# Exploring a minibinder's interface with a GUN4 domain protein

The binder covered a largely helical surface on a GUN4 domain-containing protein from Nostocales. Leucine, alanine and phenylalanine formed a nonpolar center, with acidic residues on one side and lysines and a loop on the other. All structures and binding effects described here were computed, not measured.

Target sequence: MEQLIWGITGKPPERKPKPPPVIQADDLSSEKGVNYTRLRDLLAAGEWKEADEETLAVMLKASGSKEGNNFTQSISIFPCTDLRTIDQLWVKYSDGRFGFSVQKKIYLSVGGKADGEYYKEVWEKFGERVGWRVKENWISDSDIAFNTSAHEGHLPCAYRFVESFFGSEEEVLFSRVETCEV

Starting binder, 63 residues: NEKKLKKAQRQKRFAEIFLAIQEEGGLTDPNQMKNYRKGQKKLKKIKRKERRYKRLVRRERRQ

The binder's first helix laid Phe14, Ile17, Phe18 and Ile21 across the nonpolar center, while its second helix reached the target loop at Lys66 and Gly68. Each candidate was made from the best design so far and compared with it.

## 1. Ile21Lys and Lys42Arg

Together, Ile21Lys and Lys42Arg were predicted to be severely damaging, and both were dropped. Ile21 had rested against target Ala57, Leu60, Lys61 and Lys66, whereas binder Lys42 had no lasting partner. The candidate could not be placed reliably, perhaps because it brought a positive charge to a nonpolar patch bordered by lysines.

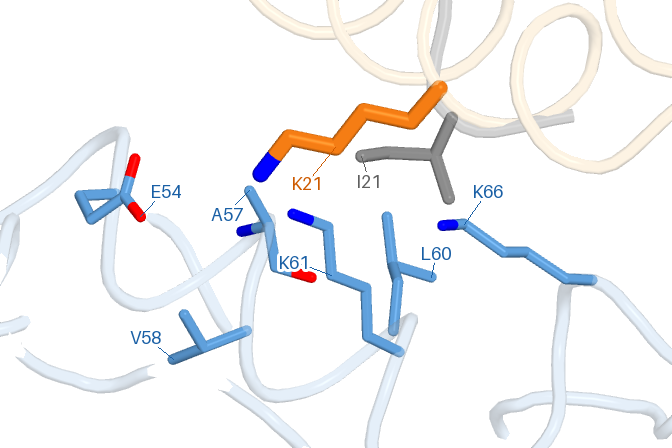
Ile21Lys is overlaid on the earlier pose near target Ala57, Leu60, Lys61 and Lys66, with the old side chain gray, the new one orange and target residues blue. In every panel, a dashed line is a polar contact in that particular model; the discussion ignores those that don't recur across predictions.

## 2. Phe18Ile

With Phe18Ile, predicted binding was weaker than for the starting design. The phenylalanine had leaned on target Leu60, and no dependable binding arrangement emerged without it. A shorter, branched side chain may have lacked the ring's reach, and Phe18 stayed.

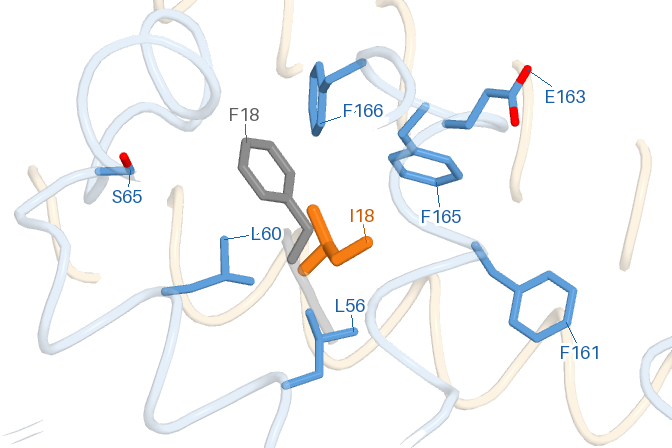
Phe18Ile is shown among target Leu60, Phe161, Phe165 and Phe166.

## 3. Ala15Val and Gly25Asp

The candidate carrying Ala15Val and Gly25Asp scored below the starting design and was set aside. Ala15 had only grazed target Phe161, as Gly25 had target Lys66. With the new placement uncertain, these faint contacts did not explain the loss.

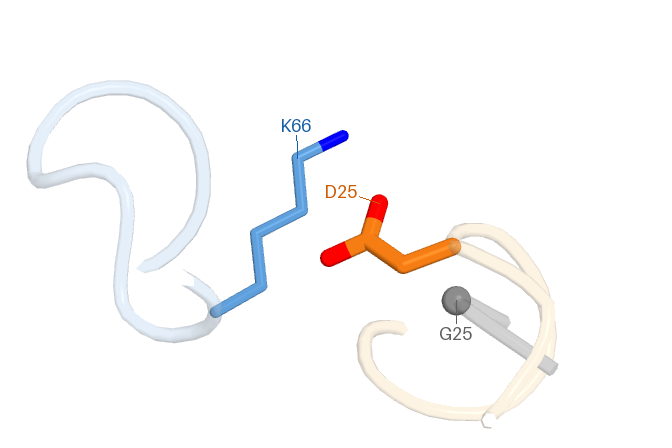
Gly25Asp appears beside target Lys66.

## 4. Arg10Lys and Phe18Tyr

Combining Arg10Lys with Phe18Tyr was expected to reduce affinity sharply, so neither was kept. Arg10 had formed a salt bridge with target Asp52 and lain against Asp141 and Phe146. Lysine preserves the charge but lacks arginine's broad, flat tip, while tyrosine adds a polar hydroxyl to the ring that had met target Leu60. Either could have mattered, but the modelled complex was too uncertain to tell.

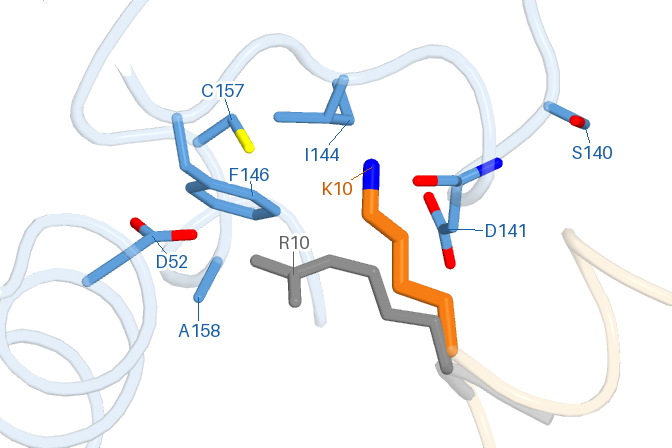
Arg10Lys is superimposed on the earlier pose near target Asp52, Asp141 and Phe146.

## 5. Arg10Lys and Ile17Val

Pairing Arg10Lys with Ile17Val gave much weaker predicted binding, and the starting design remained. Ile17 had nestled against target Glu53, Leu56 and Ala57, a space valine might underfill. No convincing placement was found. Two large losses cast suspicion on Arg10Lys, although it was never tried alone.

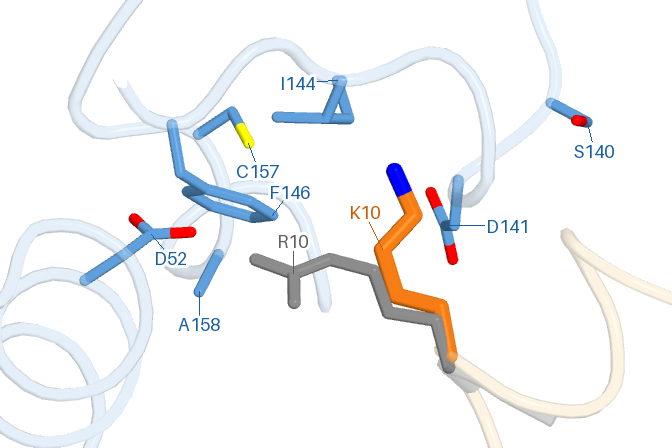
Arg10Lys, laid onto the earlier pose, is drawn with target Asp52, Asp141, Ile144 and Phe146.

## 6. Arg13Phe

Arg13Phe scored far below the starting design and was discarded. Arginine had both packed against target Glu53 and paired with its charge. The candidate's position on the target was unresolved, but an uncharged ring cannot make that salt bridge, a plausible reason for the loss.

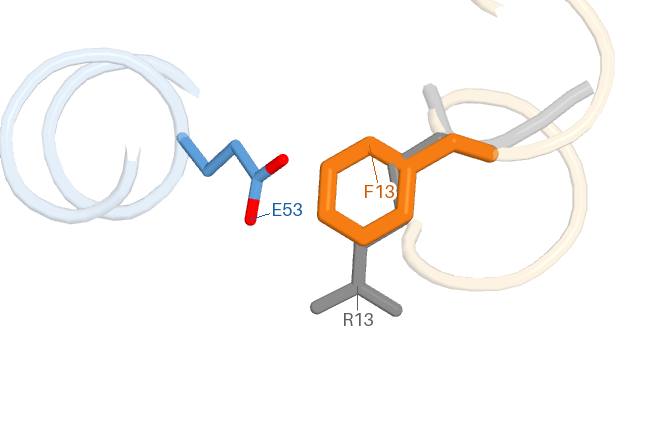
Arg13Phe is overlaid on the earlier pose next to target Glu53.

## 7. Phe14Ile and Glu24Trp

The candidate with Phe14Ile and Glu24Trp was expected to be a weaker binder and went no further. Phe14 had contacted target Leu56, Ala158 and Phe161, while Glu24 had made salt bridges to target Lys61 and Lys66. No trustworthy arrangement emerged, leaving altered central packing and the missing charge as possible causes.

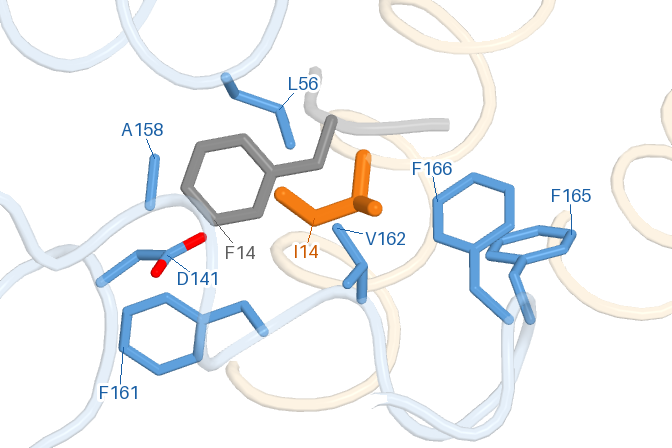
Phe14Ile is shown with target Leu56, Ala158 and Phe161.

## 8. Lys7Asp and Ile21Val

Lys7Asp with Ile21Val was predicted to be highly advantageous, and this became the best design so far. Lys7 had hardly reached target Ser140, whereas Asp7 hydrogen-bonded to Ser140 and Ser142, including the latter's backbone. A short carboxylate is well suited to accepting such bonds from a loop.

Val21 retained contact with target Ala57, Leu60 and Lys61, though not Lys66 in this model. The new hydrogen bonds offered an attractive explanation, but the two replacements were never separated.

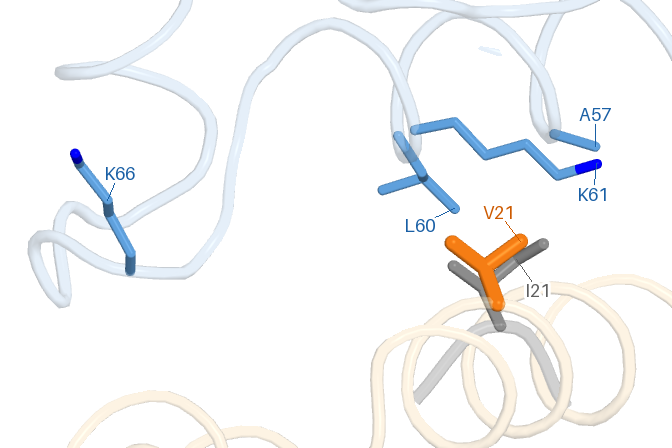
Ile21Val appears with target Ala57, Leu60, Lys61 and Lys66.

## 9. Arg10Val and Phe14Val

Arg10Val plus Phe14Val scored below the new best design so far, and both were rejected. Val10 still touched target Asp141 but lost the Asp52 salt bridge and Phe146 contact. Val14 reached target Phe161 but no longer Leu56 or Ala158. The lost contacts probably outweighed any relief from removing a positive charge near target Lys49.

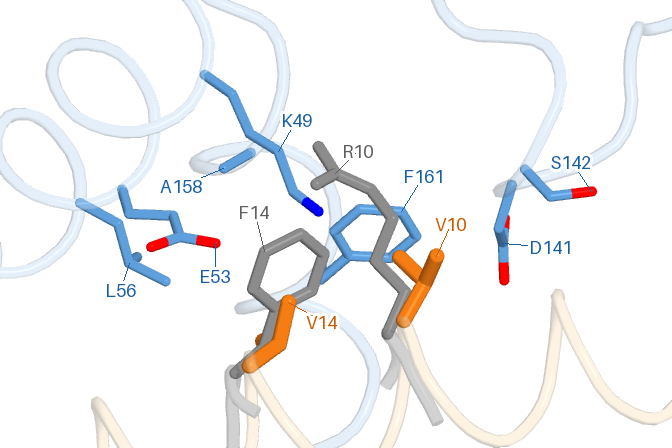
Arg10Val and Phe14Val are drawn with target Lys49, Leu56, Asp141, Ala158 and Phe161.

## 10. Asn31Tyr and Lys42Pro

With Asn31Tyr and Lys42Pro, predicted binding was far weaker, and neither was adopted. Binder position 31 shifted its contact from target Gly68 to Lys66. Lys42 by now lay against target Phe165, as did the proline replacing it. These contacts explained little, but proline lacks a backbone hydrogen-bond donor and may have destabilized the second helix.

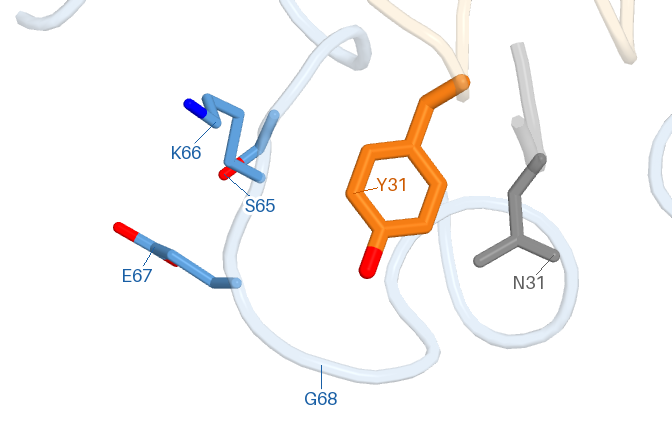
Asn31Tyr is shown beside target Ser65, Lys66, Glu67 and Gly68.

## 11. Phe14Leu

Phe14Leu alone was expected to enhance affinity, and it joined Asp7 and Val21 in the best design so far. Leucine kept the contacts with target Leu56, Ala158 and Phe161. Nearby, binder Asp7 gained a hydrogen bond to the backbone of target Asp141, and binder Arg10 exchanged target Phe146 for Ile144.

Leucine may have filled the site while letting the helix settle more favorably. Isoleucine and valine branch closer to the backbone and might fit less well, although both had been tried only alongside other replacements.

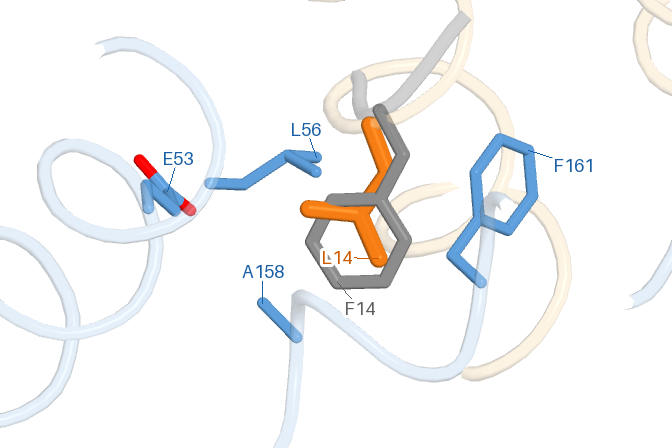
Phe14Leu appears among target Glu53, Leu56, Ala158 and Phe161.

## 12. Lys6Glu and Arg10Tyr

Lys6Glu and Arg10Tyr were predicted to be tolerated, with no clear gain, and were not carried forward. Glu6 made fuller contact with target Ser142. Tyr10 preserved packing against target Asp141 and Ile144 but gave up arginine's salt bridges to Asp52 and Asp141. Elsewhere, binder Asn35 gained a hydrogen bond to the backbone of target Gly68, while Asp7 lost its bond to target Ser140. These changes may have balanced out.

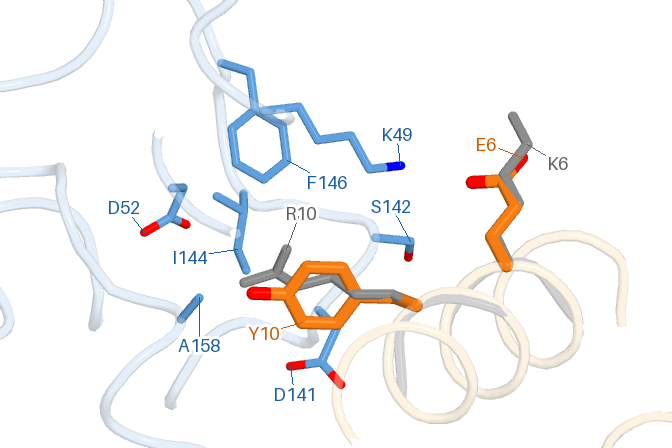
Arg10Tyr and Lys6Glu are shown with target Asp52, Asp141, Ser142 and Ile144.

## 13. Asn31Gln and Arg58Glu

The candidate bearing Asn31Gln and Arg58Glu scored about level with the best design so far and did not displace it. The longer Gln31 reached target Asn69 as well as Gly68, while binder position 58 had no persistent contact in either form. The extra touch on the loop apparently added little.

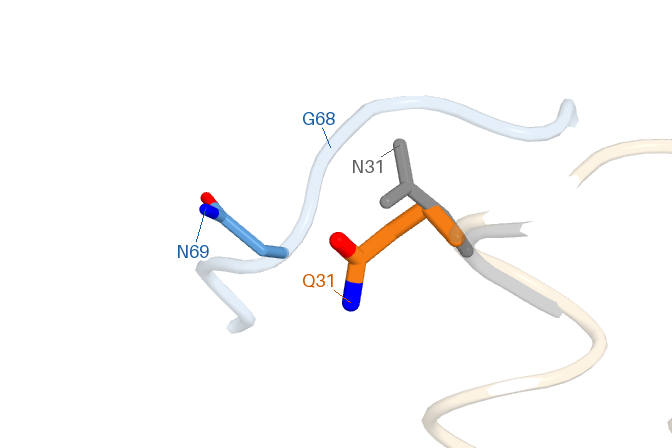
Asn31Gln is drawn next to target Gly68 and Asn69.

## 14. Glu16Gln and Gly25Leu

Glu16Gln with Gly25Leu left predicted binding essentially unchanged, so neither was retained. Binder position 16 did not engage the target steadily before or after. Leu25 came to rest against target Lys61, a contact perhaps too exposed to contribute much.

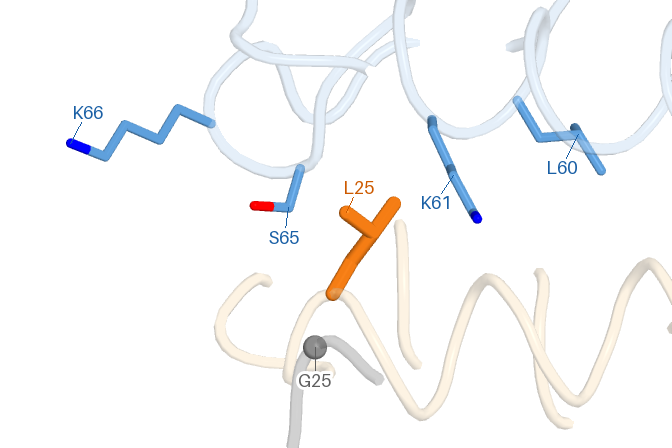
Gly25Leu appears near target Leu60, Lys61, Ser65 and Lys66.

## 15. Gly25Leu

On its own, Gly25Leu was predicted to be roughly neutral and was left out. Leu25 only brushed target Leu60, Lys61 and Ser65, and binder Gln32 gained a hydrogen bond to the Ser65 backbone. This edge of the interface seemed to accommodate bulk without rewarding it.

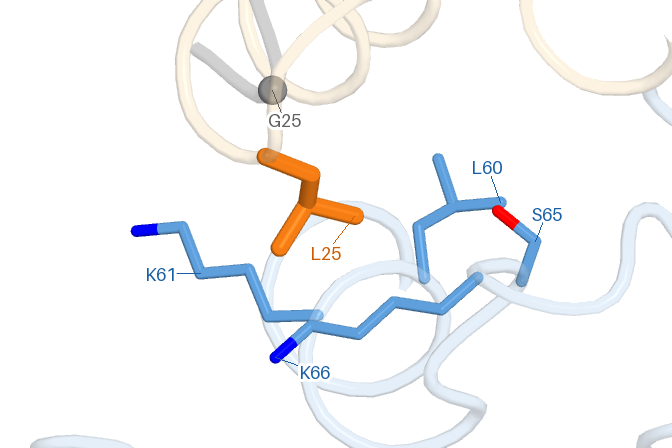
Gly25Leu is shown with target Leu60, Lys61, Ser65 and Lys66.

## 16. Arg10Tyr and Asn31Gln

Arg10Tyr with Asn31Gln was expected to leave affinity about the same, and the best design so far stood. Tyr10 again lay against target Asp141 and Ile144 without the salt bridges, and binder Asp7 again lost its bond to target Ser140. Gln31 maintained contact with target Gly68. Since tyrosine and arginine both offer a flat surface, shape may have mattered more than charge at position 10, which would also fit the losses involving lysine and valine.

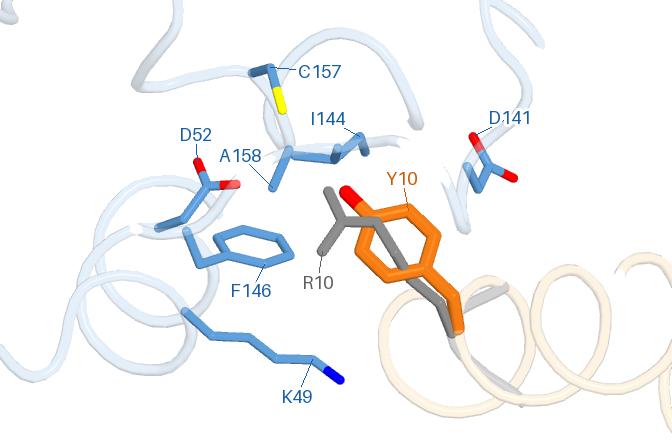
Arg10Tyr is drawn among target Asp52, Asp141, Ile144 and Phe146.

## The resulting design

The best design overall was candidate 11, carrying Lys7Asp, Phe14Leu and Ile21Val. Its predicted binding was far stronger than that of the starting design, and its interface was modelled with confidence.

Final binder sequence: NEKKLKDAQRQKRLAEIFLAVQEEGGLTDPNQMKNYRKGQKKLKKIKRKERRYKRLVRRERRQ

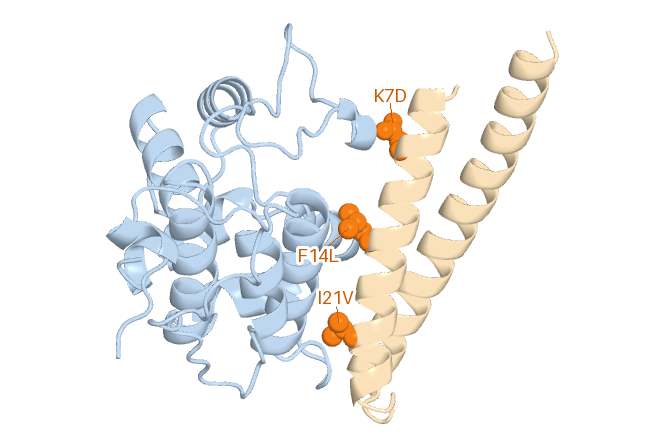
The whole final complex is shown with the target pale blue, the binder pale orange and side chains that differ from the start as orange spheres.

## What this target wanted from a binder

The predictions favored a nonpolar stripe of binder Leu14, Ile17, Phe18 and Val21 across target Leu56, Ala57, Leu60 and Phe161. The preferred shape depended on the site. Leucine surpassed phenylalanine at position 14, whereas phenylalanine surpassed isoleucine at 18, where the ring also reached target Phe165 and Phe166 in the final model.

Around that stripe, the favored design matched the target's polar groups. Binder Asp7, which arrived together with Val21, hydrogen-bonded to the target loop from Ser140 to Ser142. Binder Arg13 paired with target Glu53, and binder Glu24 with target Lys61. Position 10 accepted a large, flat-ended side chain, either arginine or tyrosine.

The predictions argued most directly against Arg13Phe and Phe18Ile. Paired replacements gave less certain warnings, notably against lysine at 21, lysine or valine at 10, isoleucine or valine at 14, and proline within the second helix. Larger side chains at the peripheral positions 25 and 31 brought no predicted benefit.